# Designing a minibinder for KaiB

The target is the circadian clock protein KaiB from Hymenobacter.

Target sequence: MAEAATPLEEDLSFVPEYDLQLYIAGSSPTSMRALDNLRAICAQYLSGRHQLAVVDLHQHPERASEDEVLGVPMLLKKRPGLVRRLVGDLSNRDRVLKALGLL

Starting binder sequence: SKVEEVFERLVEAGERDADDEELAAVARELLAGLSAVERVFLFDEIQELLADDGGYEYDYPEEEAESEEARLDVAVEMFLSLFRAYRRARRR

This is the structural model for those sequences.
């Protein structure tokens, strides 16, 4: 006997509050650092509140123009609020948090 | 390639110790001839010269710069910031 209700809900209920994209050009050391740094920030501050997509411009070069990417790695916060773009390896945690509206 | 030629010209201008006005004029001319993705690949090549200890960040302005000229202005400013970081990392 036994059963608790299990996987409650993969879903539900709302669109993630933070819509984030990280643009890279291949797997350079700087791009890998940016991804690691961003993942850590998302885990610490945005767990359950975000979606993150990684876009490699070697694979999708058309996205540079479409998304106004001028340099890589680039964090794009599409939501919430004003769109923000931050270029670099994202090692300055306070600047990333400010760009995300968390400071 | 076109990106490689622009890379060499920009690095040479930055190493000549050109002042910011001259470097911006060179960057504007050269970047205007590149597609968006070519500018990104150029940026990536220059950033790799900074190595791990160079660390570089650029926060795009929040302004509504919706013209091509305004976007080129941002690109030029970003590249100037990158070259200042490069000069510091190189020490000379």
């Amino acid at each position: 006997m036994a059963e608790a209700a299990t996987p409650l809900e993969e879903d539900l209920s709302f669109v993630p509050e933070y819509d984030l994209q990280l643009y890279i050009a291949g797997s350079s050391p700087t791009s890998m650092r940016a991804l690691d740094n961003l993942r850590a920030i998302c885990a610490q501050y945005l767990s359950g509140r975000h979606q993150l997509a990684v876009v490699d411009l070697h694979q999708h070069p058309e996205r540079a123009s479409e998304d106004e990417v001028l340099g890589v790695p680039m964090l794009l916060k599409k939501r919430p609020g004003l769109v923000r773009r931050l270029v670099g390896d994202l090692s300055n945690r306070d600047r990333v948090l400010k760009a995300l509206g968390l400071l | 390639s076109k990106v490689e030629e622009v890379f060499e010209r920009l690095v040479e201008a930055g190493e000549r110790d050109a002042d910011d006005e001259e470097l911006a004029a060179v960057a504007r001319e050269l970047l205007a001839g590149l597609s968006a993705v070519e500018r990104v690949f150029l940026f990536d090549e220059i950033q790799e010269l900074l190595a791990d200890d160079g660390g570089y960040e650029y926060d795009y302005p929040e302004e509504e710069a919706e013209s091509e000229e305004a976007r080129l202005d941002v690109a030029v400013e970003m590249f100037l910031s990158l070259f200042r970081a490069y000069r510091r990392a190189r020490r000379r």

The structures and binding effects described here, however plausible, are computed predictions rather than measurements.

## Candidate 1

Problem: In which direction does F43->I, in binder helix 3, shift affinity for the target?

Solution: Downward; predicted affinity drops. F43 packs against target G71 and V87, whereas isoleucine touches only G71. The aromatic ring probably supplies the reach needed to cover both. The starting sequence remains the working design.

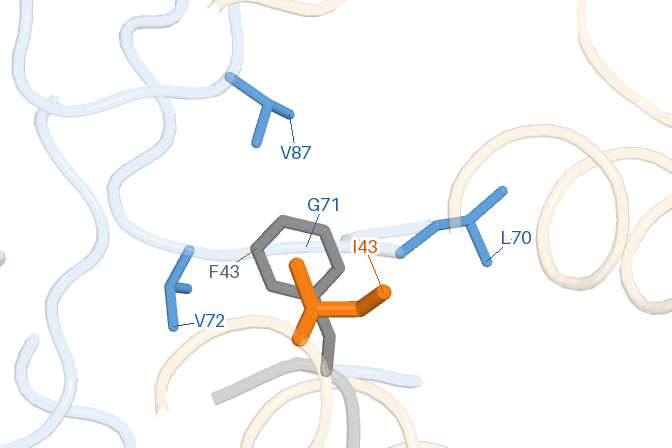
F43->I beside target G71 and V87, with the old side chain gray, the new one orange and target residues blue. In every panel, a dashed line is a polar contact in that particular model; some don't hold up in repeat predictions, and the text doesn't count them.

## Candidate 2

Problem: How does R71->L, in binder helix 4, change affinity?

Solution: It is predicted to raise it. Leucine gives up arginine's salt bridge with target E68, but still rests against that residue and also reaches target L70. Covering this nonpolar side chain seems worth more than the charge pair. The working design takes on R71->L.

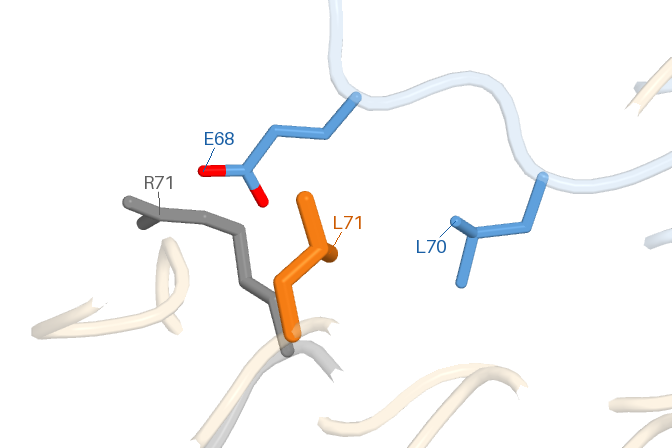
R71->L beside target E68 and L70.

## Candidate 3

Problem: Could Y58->V, in the binder's strand, give a tighter hold on the target?

Solution: No, a looser hold is predicted. Valine keeps the backbone hydrogen bond with target V87, but binder D59 leaves target L86, and binder Y60 loses hydrogen bonds to the backbone of target E68 and R85. Tyrosine may help position its neighbours, and we keep it.

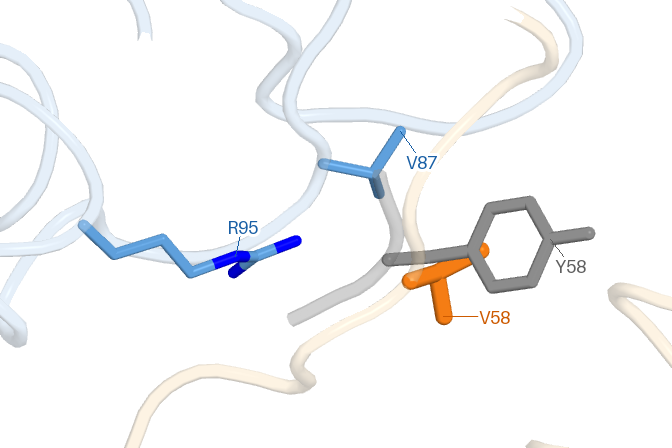
Y58->V near target V87 and R95.

## Candidate 4

Problem: Which way does affinity move with Q47->R in binder helix 3 and A65->K in a binder loop?

Solution: Downward, by prediction. Arginine preserves the hydrogen bond to the backbone of target V72, and lysine, like alanine, only grazes target E68. Yet the binder shifts, with its Y56 replacing Y58 as the backbone partner of target V87. That slip may be the cost, though we cannot assign it to either substitution. Neither is kept.

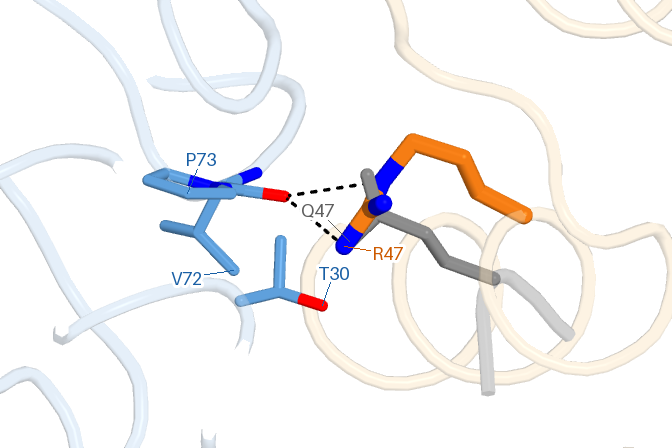
Q47->R near target T30, V72 and P73.

## Candidate 5

Problem: What does the binder loop substitution A65->N do to affinity?

Solution: It lowers the computed affinity. Alanine brushes target E68, while asparagine finds no lasting partner. Binder L71 also loses its contact with target L70, which suggests an indirect cost. A65 stays.

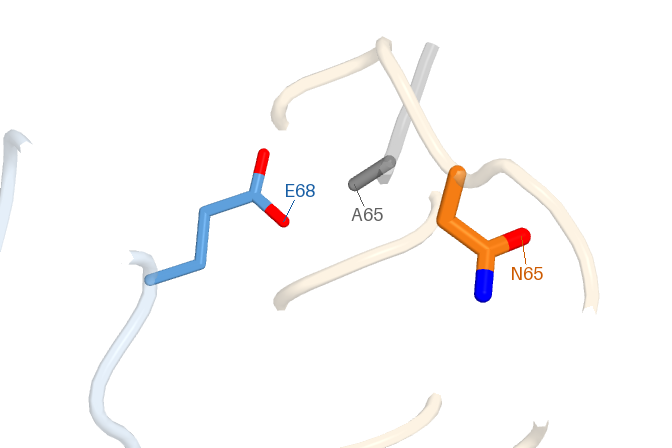
A65->N near target E68.

## Candidate 6

Problem: Could V37->I in binder helix 3, together with M78->A in helix 4, tighten the hold?

Solution: No, the modelled hold is far looser. Isoleucine meets target P61 and A64 as valine does, but alanine loses methionine's contact with target L70. Binder A75 also leaves that leucine, and binder E57 loses a salt bridge to target R95. Shortening M78 is the likelier cause, though it is not tested alone. We discard both.

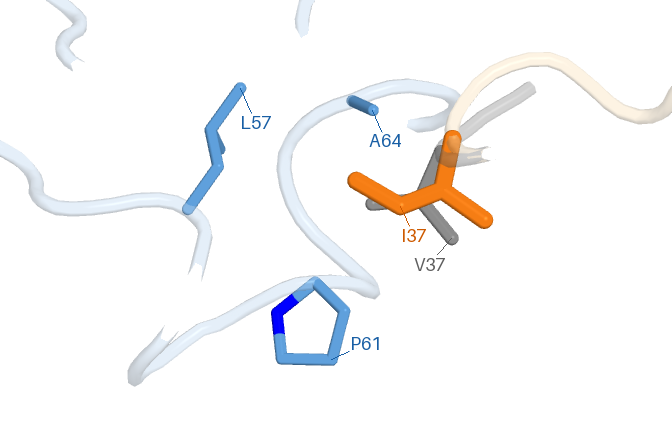
V37->I beside target L57, P61 and A64.

## Candidate 7

Problem: In which direction do V40->E in binder helix 3 and E62->V in a binder loop shift affinity?

Solution: Sharply downward, by prediction, and the binder cannot be placed reliably. V40 normally nestles among target L57, V69, L70 and V72, where burying a charge should be costly. Valine at binder position 62 also cannot reproduce glutamate's salt bridge with target R84. Either could contribute, and neither is kept.

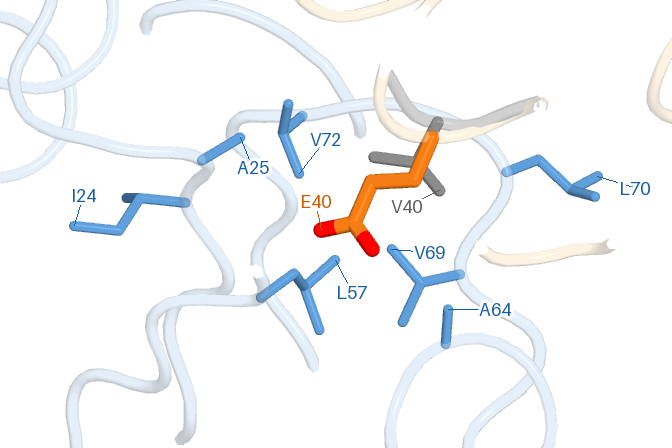
V40->E laid onto the earlier design's pose, among target L57, V69, L70 and V72.

## Candidate 8

Problem: How does V40->F, at the same helical position, change affinity?

Solution: It is expected to lower it greatly. Again no dependable bound arrangement emerges, so we have no new contacts to read. Phenylalanine is nonpolar but probably too bulky for the pocket that valine fills. V40 stays.

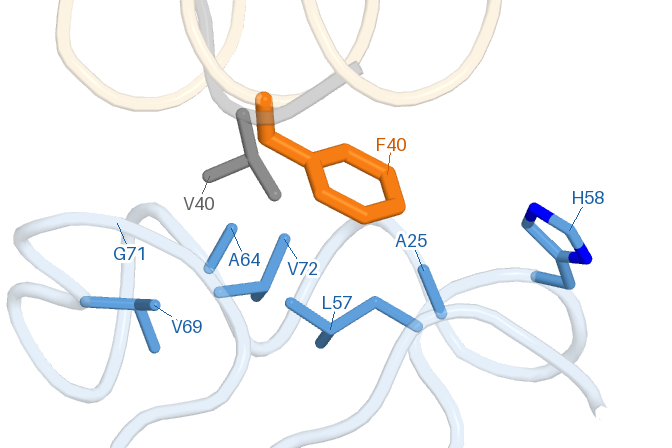
V40->F with target L57, V69 and V72.

## Candidate 9

Problem: Could Y60->F, just after the binder's strand, and L71->V in helix 4 strengthen its grip?

Solution: No, the predicted grip weakens. Lacking the hydroxyl, F60 loses hydrogen bonds to the backbone of target E68 and L70, along with contact to target M74. The shorter V71 touches target E68 but no longer L70. Both losses plausibly matter, and we keep neither substitution.

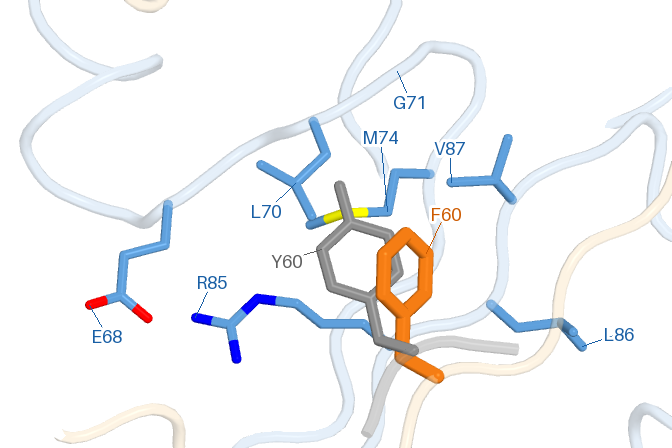
Y60->F among target E68, L70, M74, R85 and V87.

## Candidate 10

Problem: Which way does affinity go with V37->I in binder helix 3 and D59->E in the strand?

Solution: Upward; computed affinity rises. I37 retains valine's contacts with target P61 and A64. E59 stays against target L86 and adds a salt bridge to target R84, perhaps because glutamate reaches farther than aspartate. Neither substitution is tested alone, so the gain belongs to the pair. Both join the working design.

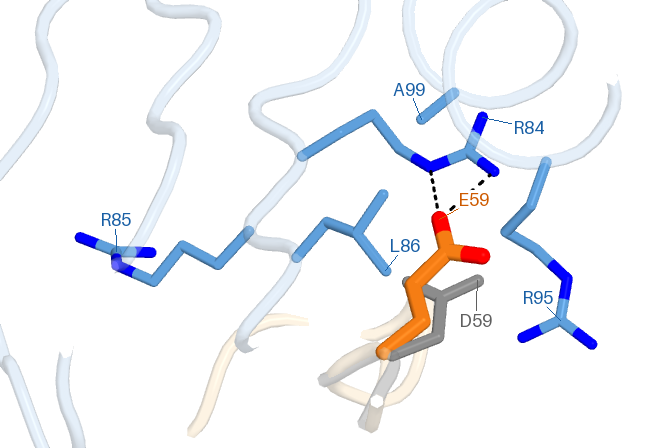
D59->E near target R84, L86 and R95.

## Candidate 11

Problem: How do Y56->W in a binder loop and Y58->V in the adjoining strand change affinity?

Solution: They lower predicted affinity steeply. Tryptophan settles on target V87, which Y56 only skims, and V58 keeps its backbone bond there. However, binder F43 loses that same valine, and binder Y60 loses its bond to the backbone of target E68. Y58->V, unfavourable alone, probably contributes. We drop both.

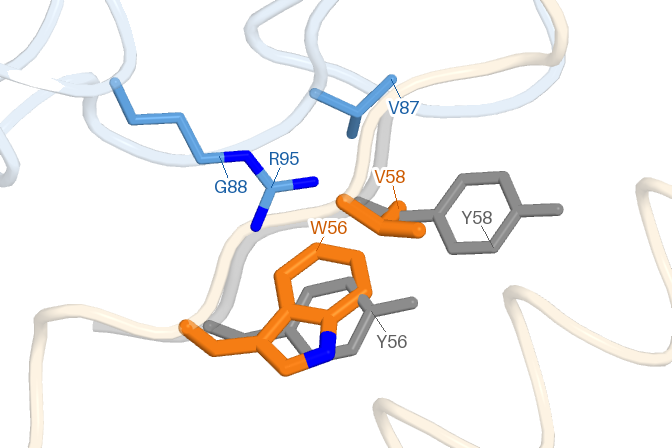
Y56->W and Y58->V near target V87, G88 and R95.

## Candidate 12

Problem: Could Y56->W tighten the hold when paired with D44->S in binder helix 3?

Solution: No, the modelled hold stays similar. W56 gains contact with target V87 as binder F43 loses it, possibly an even trade. Serine only grazes target V72, where aspartate packs. The working design is unchanged.

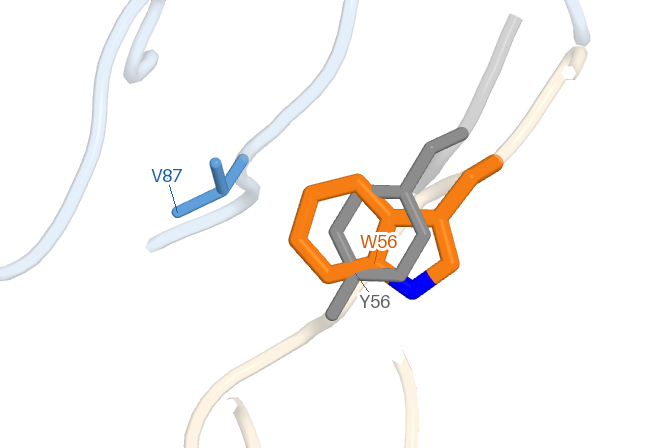
Y56->W beside target V87.

## Candidate 13

Problem: In which direction does V74->A, in binder helix 4, shift affinity?

Solution: Downward; affinity is expected to fall. Valine lies against target L70, which alanine scarcely reaches, and binder L71 and A75 lose contact with it too. These residues seem to enclose the target leucine as a group, so V74 stays.

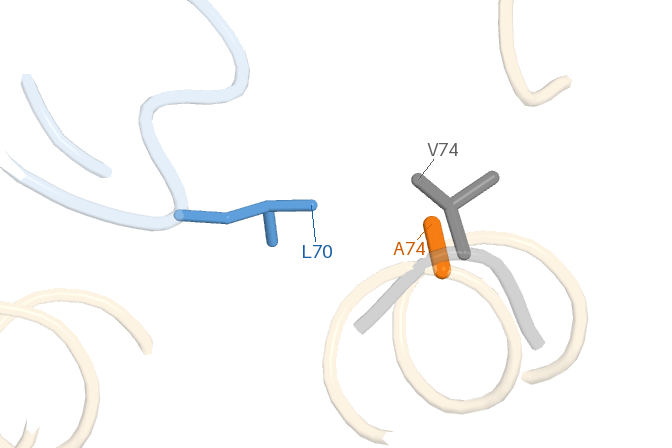
V74->A beside target L70.

## Candidate 14

Problem: What do I37->T and V40->A, both in binder helix 3, do to affinity?

Solution: They are predicted to lower it. Threonine adds a hydrogen bond to the backbone of target P61 but loses target A64. Alanine touches target G71 and V72 and forms a backbone bond with the latter, while giving up target L57, V69 and L70. The new bonds apparently cannot repay the lost nonpolar packing. Neither substitution is kept.

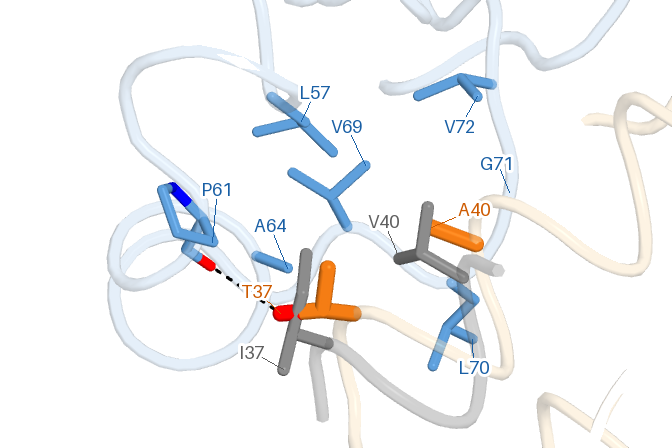
I37->T and V40->A among target L57, P61, A64 and V72.

## Candidate 15

Problem: Could D44->H in binder helix 3, with E63->A in a binder loop, give a firmer hold?

Solution: No, the computed hold is looser. Histidine keeps contact with target V72, bonds to its backbone and to target S28, and touches target A25. Binder position 63 has no lasting partner either way. Binder Q47 loses its own bond to target V72, so histidine may displace a useful interaction, though E63->A could also matter. We discard both.

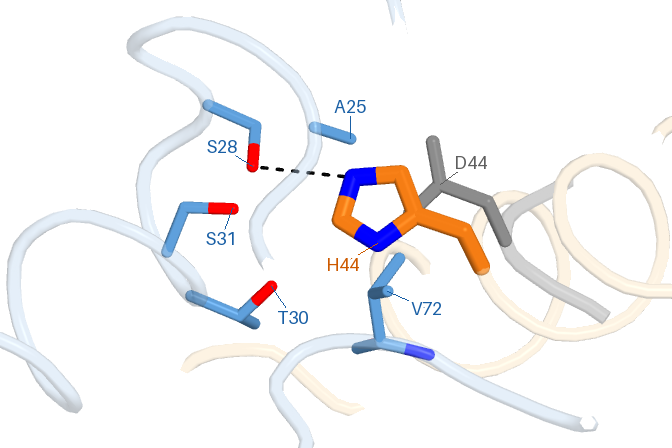
D44->H near target A25, S28 and V72.

## Candidate 16

Problem: Which way does the binder loop substitution Y56->D move affinity?

Solution: Downward, in the prediction. Tyrosine skims target V87, G88 and D89, and aspartate skims only the first. The cost may arise elsewhere: binder E57 moves close to the like-charged target D89, and binder Q47 loses its bond to target V72. Y56 stays.

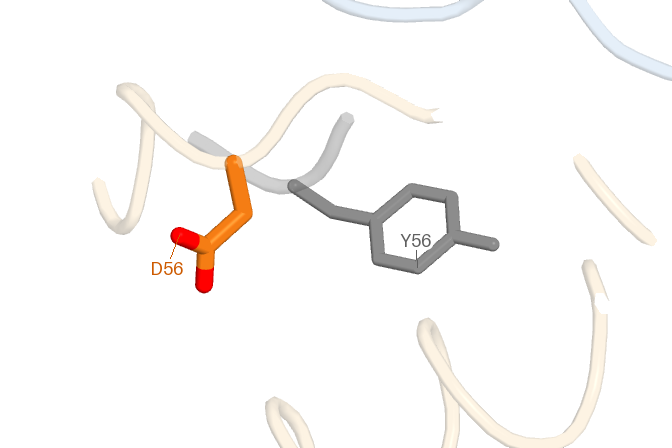
Y56->D, with no target residue near enough to be drawn.

## Candidate 17

Problem: How do E48->D in binder helix 3 and D52->P in the following loop change affinity?

Solution: They raise the predicted affinity, although their own contacts hardly explain why. E48 brushes target S28 and T30, D48 only T30, and proline adds a faint touch on target R33. Elsewhere, binder E57 gains packing with target N92, and binder M78 with target G71. Proline may steady the loop, but its effect is not isolated. Both enter the working design.

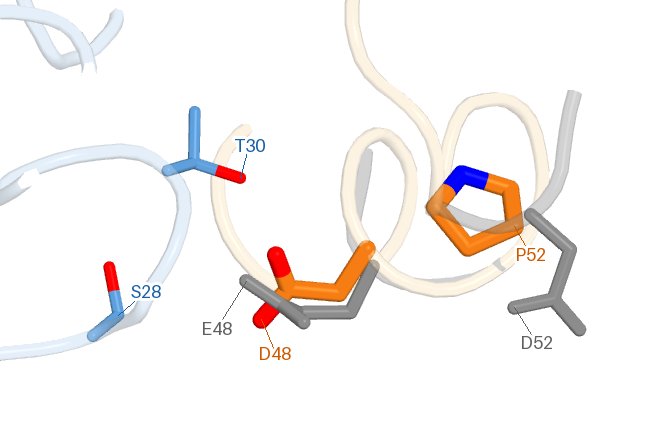
E48->D and D52->P with target S28 and T30.

## Candidate 18

Problem: Could the loop and strand pair Y56->W and Y58->V tighten the hold of this updated working design?

Solution: No, a much looser hold is predicted. W56 lies against target V87 and G88, and V58 retains its backbone bond. But binder F43 again loses target V87, while binder E57 loses its hydrogen bond to target N92 and its packing on R95, and approaches the negative D89. The pair seems to disturb its neighbours and is left out.

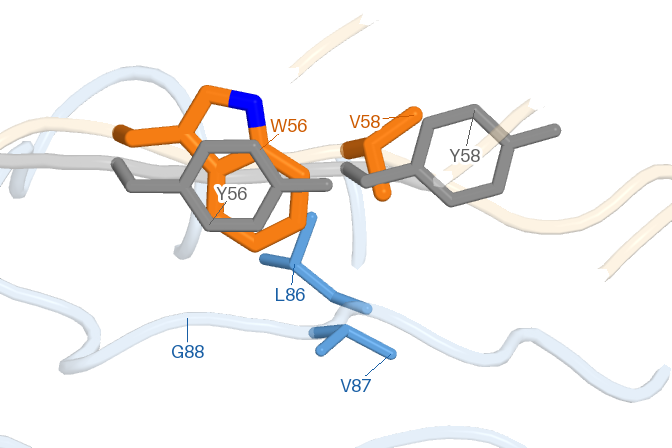
Y56->W and Y58->V beside target L86, V87 and G88.

## Candidate 19

Problem: In which direction does affinity shift with Y58->V in the binder's strand and A75->L in helix 4?

Solution: Far downward, as modelled. V58 keeps the backbone bond to target V87, and leucine meets target L70 as alanine does. However, binder E57 loses target N92, and binder E64 loses its salt bridge with target R85. Y58->V is again a suspect, while the share of A75->L is unknown. Neither is kept.

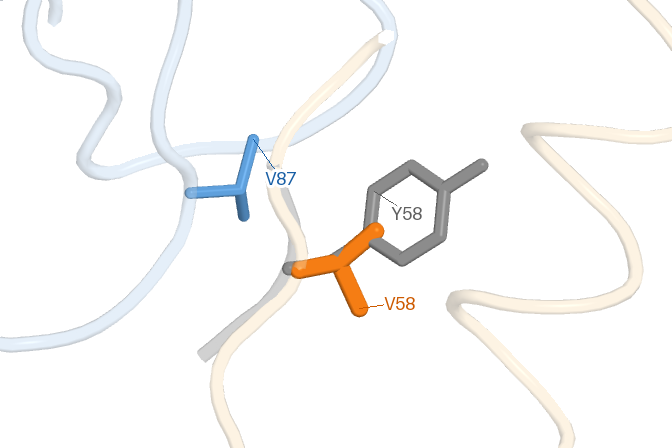
Y58->V beside target V87.

## What KaiB wants from a binder

Candidate 17 is the best design overall and is predicted to bind far better than the start. It carries V37->I, E48->D, D52->P, D59->E and R71->L.

Final binder sequence: SKVEEVFERLVEAGERDADDEELAAVARELLAGLSAIERVFLFDEIQDLLAPDGGYEYEYPEEEAESEEALLDVAVEMFLSLFRAYRRARRR

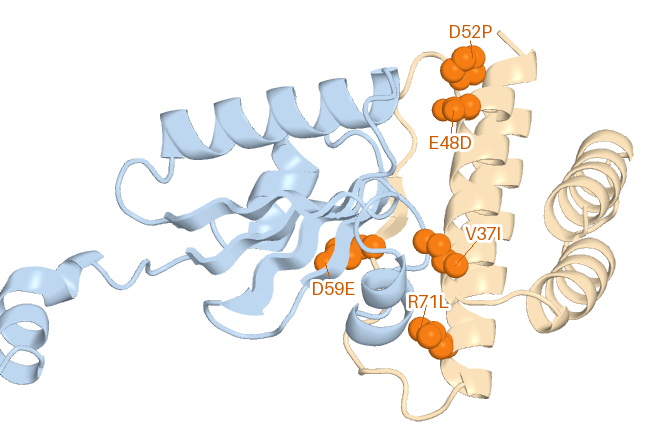
The final complex, with the target pale blue, the binder pale orange and side chains that differ from the start as orange spheres.

The predictions favor nonpolar packing of the right size. In binder helix 4, L71, V74, A75 and M78 surround target L70. In helix 3, I37 covers target P61 and A64, F43 spans target G71 and V87, and V40 fills the pocket formed by target L57, V69, L70 and V72. Candidates with a smaller, bulkier or charged residue at position 40 all fare worse.

They also favor a well-positioned binder strand, with tyrosines at 58 and 60 making backbone bonds to target V87 and R85, and the Y60 hydroxyl reaching the backbone of target E68 and L70. Glutamate at binder position 59 suits the positive target R84 and R95, and glutamine at 47 bonds to the backbone of target V72. Binder D48 and P52 are favored as a pair despite little direct contact.

The predictions argue against trimming the side chains around target L70, placing aspartate at binder position 56, and replacing binder Y58 with valine. A substitution can keep or even add contacts of its own and still lower predicted affinity, so its neighbours deserve equal attention.